Nanobody design against a PqqD family protein

A phenylalanine on one helix of the target, a PqqD family protein from Chloroflexota, is the landmark of this site. Acidic residues follow it along the helix, and a β-strand lies nearby. The binder is a 113-residue nanobody (VHH). All structures and outcomes here come from a structural model, so they are plausible predictions that no experiment has checked.

Target sequence, possibly one domain of the protein: MNDIDLRRPVHHSSTASRVFGSDAVVISPAENMVRMLNPVGSRIWQLANGTNSLEDIAVILTQEFEVELPHARQSVAGFVEDLVERDLLEWSES

Starting nanobody: QVQLVESGGGLVQPGRSLRLSCAASGYTFDGSTWAWYRQAPGKQRELVASILEKIYIAYADSVKGRFTISRDNGKNTVYLQMNSLKPEDTAVYYCNVGRNKYWGQGTQVTVSS

Residues are numbered sequentially along each chain, without an antibody numbering scheme, and every mutation is in the binder. At the start, binder Leu52, Ile55 and Tyr56 of CDR2 surround that phenylalanine, target Phe79. The backbone of binder Ile55, Ile57, Tyr59 and Asp61 pairs with target Asn38, Met36, Val34 and Asn32, respectively. Binder Arg99 in CDR3 forms salt bridges with target Glu81 and Glu85. Each design is built on, and compared with, the current lead, initially the starting nanobody.

1. p.Gly31Phe + p.Tyr56Ser ranks far lower than the starting nanobody, which remains the current lead. Gly31 in CDR1 has no regular target contact, whereas Tyr56 lies against target Arg35, Leu37 and Phe79 and hydrogen-bonds to Asp82. With a ring added at one position and removed at the other, the model finds no reliable binding mode. This design alone cannot show which change is responsible.

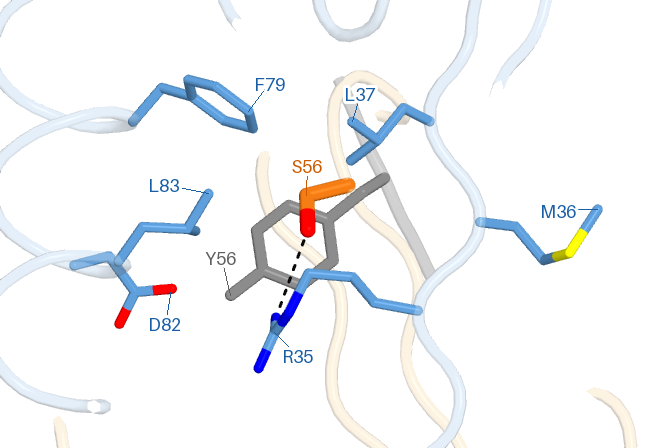
Close-up of p.Tyr56Ser near target Arg35, Leu37, Phe79 and Asp82, with the old side chain gray, the new one orange and target residues blue. Each close-up shows one of several predicted models, with close polar atoms joined by dashes; a bond that most other predictions lack is treated as absent in the text.

2. p.Tyr56Ser on its own is expected to be a stronger binder and becomes the current lead. Serine still touches target Phe79 but gives up tyrosine's other contacts. Binder Ile55 also loses target Val40, and binder Arg99 loses target Glu81. These losses do not explain the gain, though a small side chain may let CDR2 settle more comfortably. The result implicates Phe31 in design 1, at least in that sequence background.

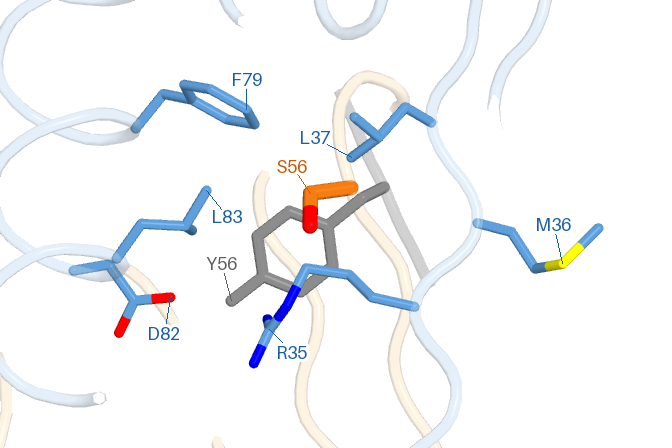
p.Tyr56Ser with target Arg35, Leu37, Phe79 and Asp82.

3. With p.Asp30Ser + p.Ile55Ser + p.Ser56His, predicted affinity is much lower, and the lead is unchanged. Asp30 in CDR1 only grazes target Gln74, while Ile55 and Ser56 both rest on target Phe79. The variant cannot be placed with confidence. Stripping a hydrophobic group from position 55 and putting a polar ring at 56 could each spoil the packing around the phenylalanine.

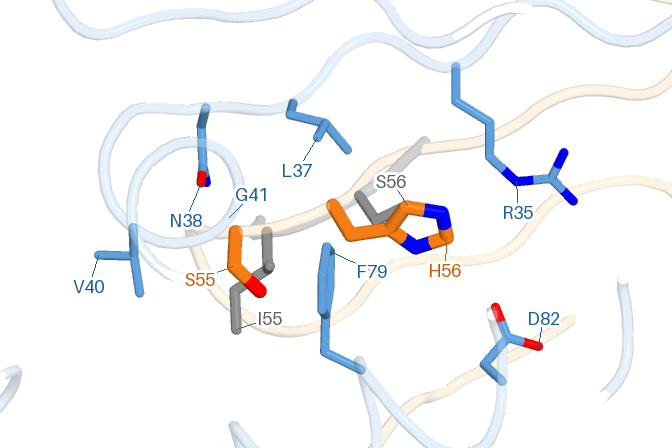
p.Ile55Ser + p.Ser56His beside target Leu37, Asn38, Val40 and Phe79.

4. p.Thr33Asp + p.Ile57Asp + p.Tyr59Lys is predicted to destabilize the complex greatly and is dropped. In the lead, CDR1 residue Thr33 touches target Asp82, and Ile57 and Tyr59 pair through their backbones with target Met36 and Val34. No trustworthy complex emerges for the variant. Asp33 might be repelled by target Asp82, and the charges at 57 and 59 may suit their nonpolar partners poorly.

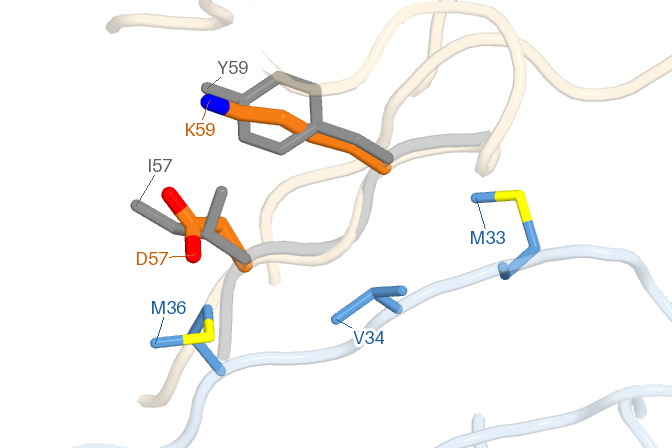
p.Ile57Asp + p.Tyr59Lys, laid onto the earlier design's pose, with target Met33, Val34 and Met36.

5. p.Ser32Ala ranks about level with the current lead, which is kept. Neither serine nor alanine at this CDR1 position makes a persistent contact with the target, so removing the hydroxyl presumably changes little at the interface.

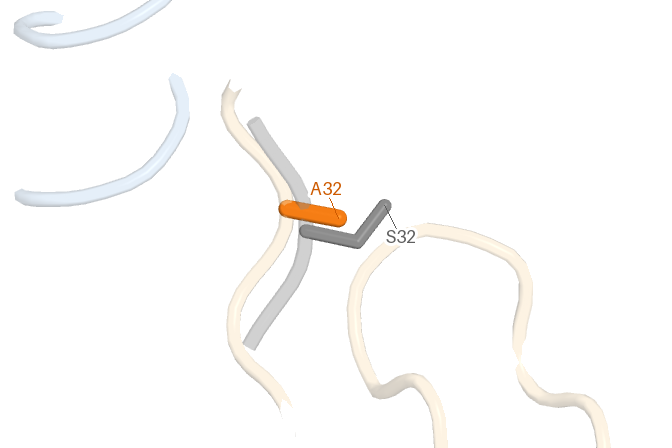
p.Ser32Ala, with no target residue close enough to be drawn.

6. p.Ser50Asp + p.Ser56Lys + p.Ile57Leu is far inferior by the score and is not retained. Ser50 in CDR2 only brushes target Arg35 and Arg86. An aspartate there might seem a good partner for them, but the variant's position on the target is too uncertain to tell. Leu57 is a conservative change, so the new charges are likelier causes, particularly the long lysine beside target Phe79.

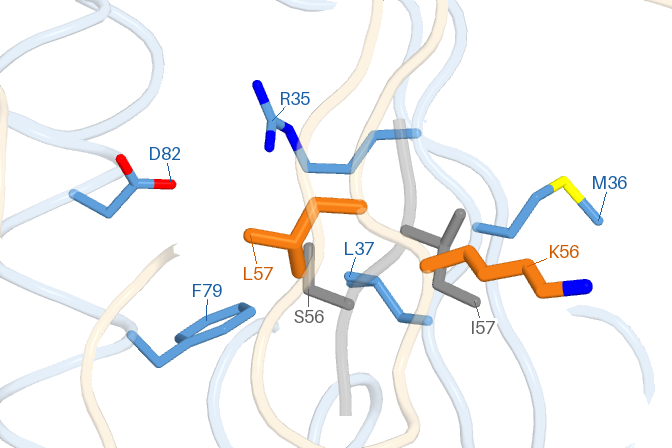
p.Ser56Lys + p.Ile57Leu, laid onto the earlier design's pose, near target Met36, Leu37 and Phe79.

7. p.Thr33Arg + p.Ser56Trp + p.Arg99Lys is expected to be a much weaker binder, so the lead stands. Arg33 could in principle pair with target Asp82, and Lys99 keeps the charge that Arg99 uses to bridge to target Glu85. The model nevertheless settles on no dependable arrangement. Tryptophan in place of the small serine against target Phe79 is a reasonable suspect, although it is not tested alone.

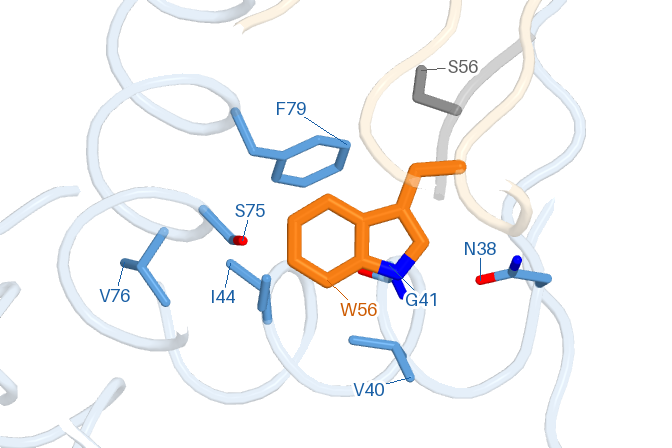
p.Ser56Trp among target Asn38, Val40, Ile44, Ser75 and Phe79.

8. p.Ser56Leu ranks far lower, and serine stays. This single mutation is enough to leave the binder without a credible placement, even though leucine is normally a good partner for a ring such as target Phe79. Size cannot be the whole reason, since the starting nanobody accommodates tyrosine here. The position may be sensitive to shape, or may benefit from the hydroxyl that serine and tyrosine share.

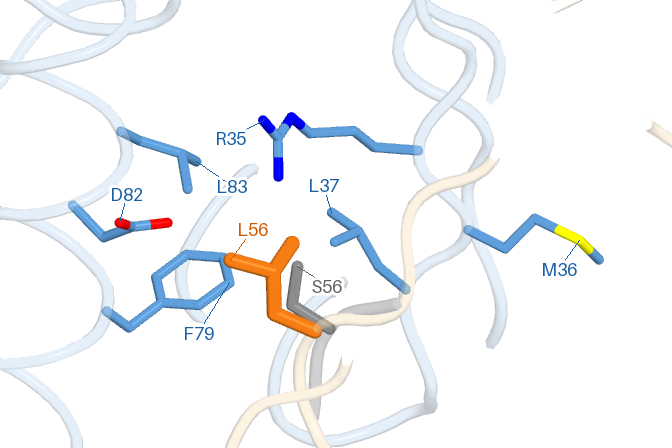
p.Ser56Leu with target Arg35, Leu37, Phe79 and Asp82.

9. p.Thr33Lys + p.Leu52Tyr + p.Lys54Asp is predicted to stabilize the complex and takes over as the current lead. Lys33 keeps threonine's contact with target Asp82 and adds a salt bridge, though it sits near the like charge of target Arg86. Tyr52 retains target Phe79, extends over Gly78 and hydrogen-bonds to the backbone of Ser75. A glycine leaves the helix surface open, which plausibly suits a flat ring. Asp54 preserves a backbone-mediated hydrogen bond with target Asn38. Elsewhere, binder Glu53 gains a hydrogen bond to target Ser75, and binder Ile55 regains target Val40. The credit belongs to the three mutations jointly.

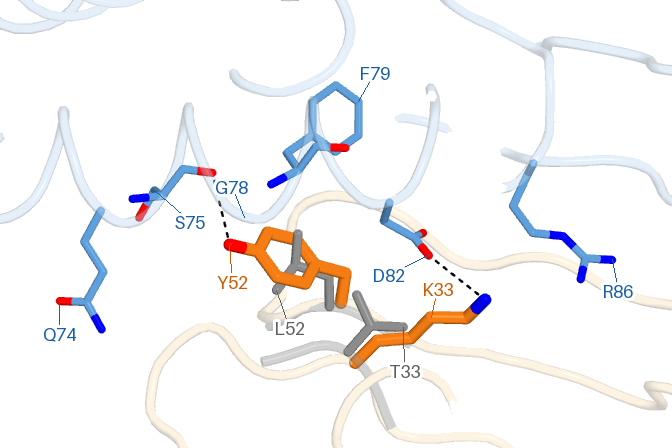
p.Thr33Lys + p.Leu52Tyr along target Ser75, Gly78, Phe79, Asp82 and Arg86.

10. After p.Asp30Glu, predicted affinity is essentially unchanged, and Asp30 is kept. The longer acid skims target Gln74 just as the shorter one does, which suggests that this position lies on the rim of the interface.

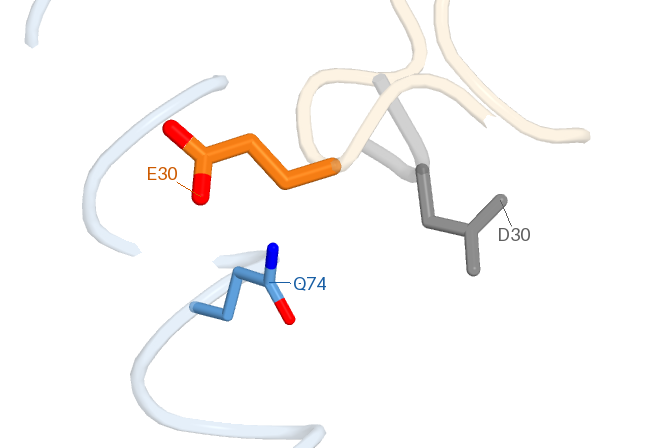
p.Asp30Glu next to target Gln74.

11. p.Asp30Asn + p.Ile55Leu + p.Ile57Leu is inferior by the score and does not replace the lead. Asn30 loses the faint contact with target Gln74. Both leucines maintain the backbone pairing, and Leu55 touches target Gly41 as well as Val40 and Phe79. Binder Lys64 gains contact with target Met36, but binder Tyr52 loses its hydrogen bond to the target Ser75 backbone. Leucine's different branching at 55 may nudge the loop, at a cost that the added contacts do not repay.

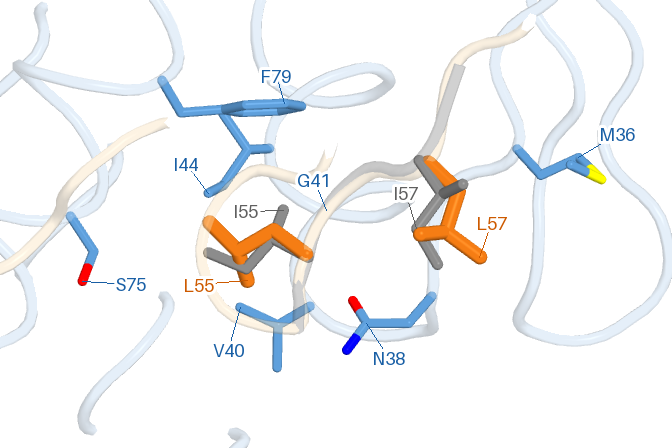
p.Ile55Leu + p.Ile57Leu with target Met36, Asn38, Val40, Gly41 and Phe79.

12. p.Ser50Arg + p.Ser56Ile + p.Ile57Val is predicted to destabilize the complex severely and is set aside. The model cannot position this variant reliably. Arg50 would bring a positive charge close to target Arg35, which serine hardly touches, and Val57 shortens the residue paired with target Met36. Ile56 resembles the leucine of design 8, so it may be enough to account for the loss.

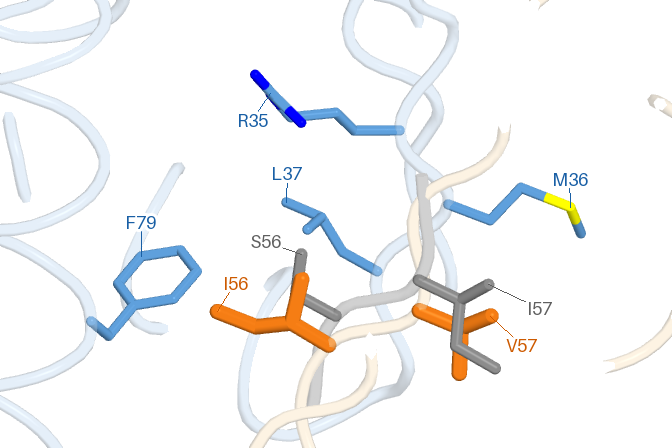
p.Ser56Ile + p.Ile57Val near target Arg35, Met36, Leu37 and Phe79.

13. p.Ala58Trp is expected to be a far weaker binder, and the lead keeps alanine. Ala58 sits against target Arg35, between two CDR2 residues whose backbones pair with the target strand. Tryptophan can stack on arginine, but here no convincing complex forms. There is probably too little room for the ring where the chains run so close.

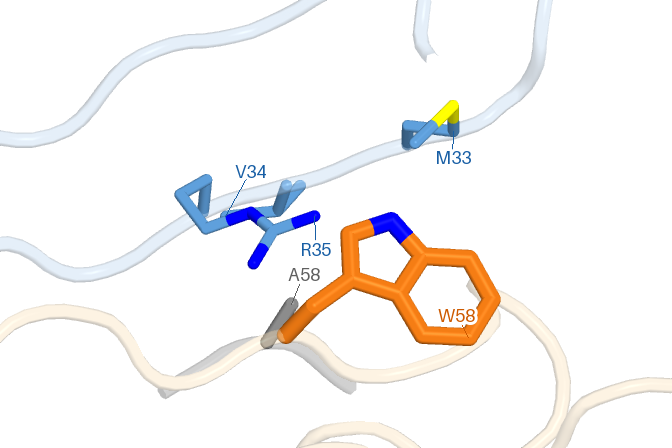
p.Ala58Trp facing target Met33, Val34 and Arg35.

14. p.Lys33Ile + p.Arg99Gly ranks lower and is not carried forward. Ile33 still contacts target Asp82, without the salt bridge or the nearby like charge. Gly99 has only a marginal contact with target Glu85, where arginine bridged to Glu81 and Glu85 and lay against Asp82. Binder Tyr52 also loses its bond to the target Ser75 backbone. Leaving the acidic end of the helix uncovered is a plausible cause, though the two mutations are not separated.

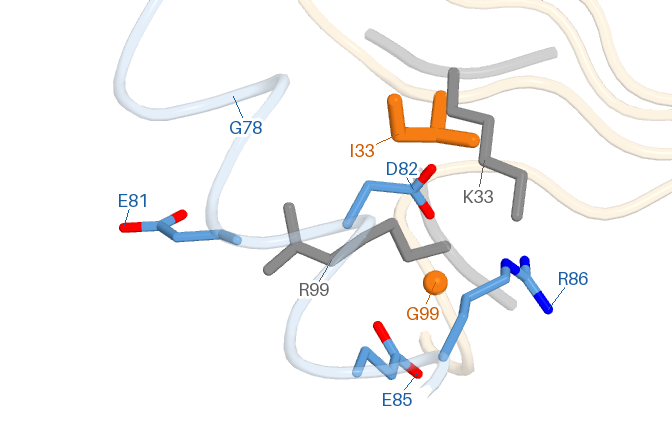
p.Lys33Ile + p.Arg99Gly with target Glu81, Asp82, Glu85 and Arg86.

15. For p.Tyr52His + p.Ser56Lys + p.Asn100Gln, predicted affinity is much lower, and the lead holds. The variant has no well-defined binding mode. Asn100 in CDR3 has no lasting target contact in the lead, so the changes beside target Phe79 probably matter more. Histidine is shorter than tyrosine and may not reach the target Ser75 backbone, while Lys56 repeats a mutation from design 6.

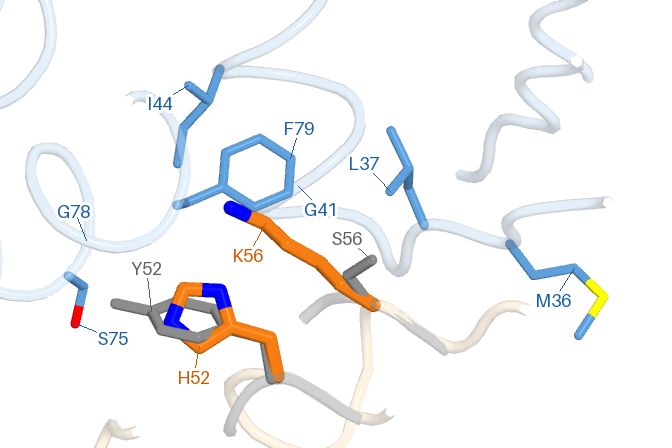
p.Tyr52His + p.Ser56Lys, laid onto the earlier design's pose, near target Leu37, Ser75, Gly78 and Phe79.

16. p.Ile57Leu alone is comparable by the score, so Ile57 remains. Either residue pairs with target Met36 through the backbone, an interaction that need not depend on side-chain branching. This suggests that the other mutations drive the losses in designs 6 and 11.

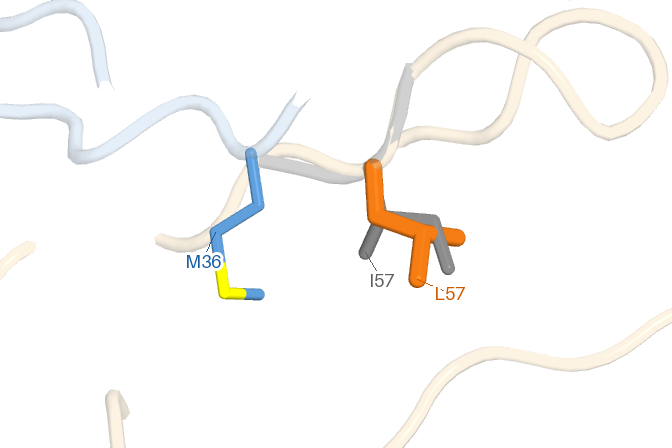
p.Ile57Leu beside target Met36.

17. p.Gly31Phe + p.Lys33Val is superior by the score and becomes the current lead. Where glycine made no steady contact, Phe31 lies against target His71, Gln74 and Ser75, extending the interface along the helix. Val33 stays on target Asp82, giving up the salt bridge but also the proximity of a positive charge to target Arg86. Binder Glu53 loses its hydrogen bond to target Ser75. The contrast with design 1 suggests that Phe31 depends on its surroundings, which now differ at binder positions 33, 52 and 54.

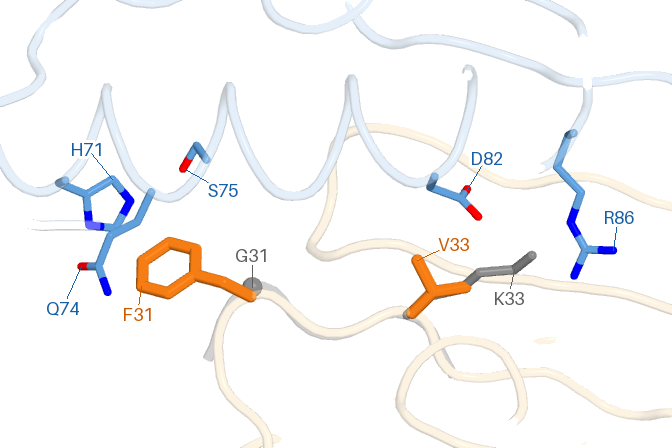
p.Gly31Phe + p.Lys33Val with target His71, Gln74, Ser75, Asp82 and Arg86.

18. p.Tyr52Gly + p.Ser56Phe + p.Ile57Ala ranks far lower and is discarded. In the lead, Tyr52 covers target Ser75, Gly78 and Phe79 and hydrogen-bonds to the backbone of Gln74 and Ser75. Glycine removes that side chain entirely, while Phe56 adds bulk beside target Phe79 and Ala57 trims the residue paired with target Met36. The model gives no reliable placement, so the contributions cannot be separated.

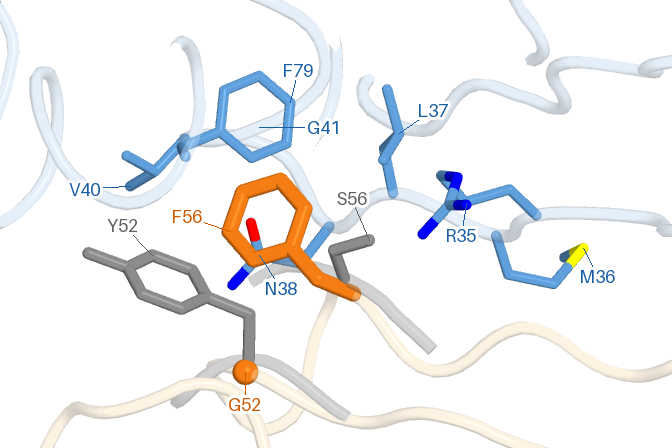
p.Tyr52Gly + p.Ser56Phe, laid onto the earlier design's pose, near target Arg35, Leu37, Val40 and Phe79.

19. With p.Phe31Tyr + p.Val33Pro + p.Arg99Ile, predicted affinity is about the same, and the lead is retained. Tyr31 keeps target Gln74 and Ser75 but not His71, and Pro33 still touches target Asp82. Ile99 forms no salt bridges, yet lies against target Asp82, Glu85 and Arg86. Binder Tyr52 trades a hydrogen bond to the backbone of target Gln74 for one to that of Phe79. Binder Glu53 regains target Ser75, and binder Asp61 loses its packing against target Asn32. Together with design 14, this suggests that covering the helix from position 99 may matter as much as charge.

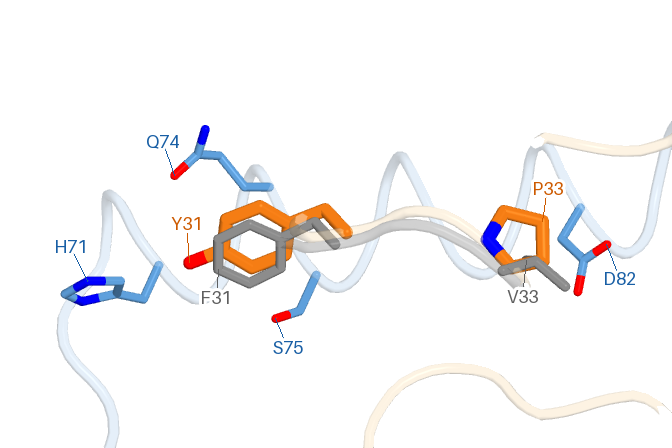
p.Phe31Tyr + p.Val33Pro with target His71, Gln74, Ser75 and Asp82.

The best design overall is design 17, which carries p.Gly31Phe + p.Thr33Val + p.Leu52Tyr + p.Lys54Asp + p.Tyr56Ser. It ranks far higher than the starting nanobody, and its interface is modelled with confidence.

Final sequence: QVQLVESGGGLVQPGRSLRLSCAASGYTFDFSVWAWYRQAPGKQRELVASIYEDISIAYADSVKGRFTISRDNGKNTVYLQMNSLKPEDTAVYYCNVGRNKYWGQGTQVTVSS

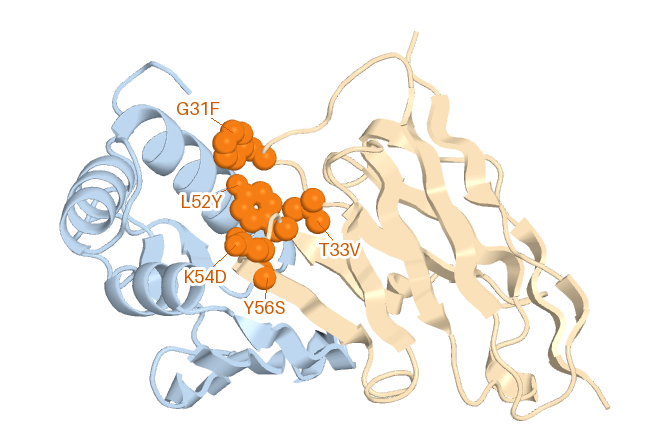
The whole final complex, with the target pale blue, the binder pale orange and side chains that differ from the start shown as orange spheres.

Against this target, the predictions favor a binder that pairs its backbone with the stretch from target Asn32 to Asn38 and covers the helix around Phe79. CDR2 carries most of the interface, with tyrosine at 52, isoleucine at 55, serine at 56, isoleucine or leucine at 57 and a small alanine at 58. In the framework, binder Tyr37 hydrogen-bonds to target Arg86, and binder Leu47 rests on target Met33.

Along the helix, the favored designs place an aromatic ring at binder position 31, over target Gln74 and Ser75, provided its neighbors suit it. A compact nonpolar residue at 33 is sufficient against target Asp82. Position 99 appears to need a substantial side chain: arginine complements target Glu81 and Glu85, although isoleucine is tolerated in one combination. Conservative changes at 30 and 32 make little difference.

The clearest things to avoid are leucine at 56 and tryptophan at 58, each of which is predicted to weaken binding greatly on its own. Every other replacement for Ser56 also ranks far lower, though only in combination. On similarly mixed evidence, the predictions disfavor shrinking binder Tyr52 or Ile55, glycine at 99, and new charges at 50, 57 or 59.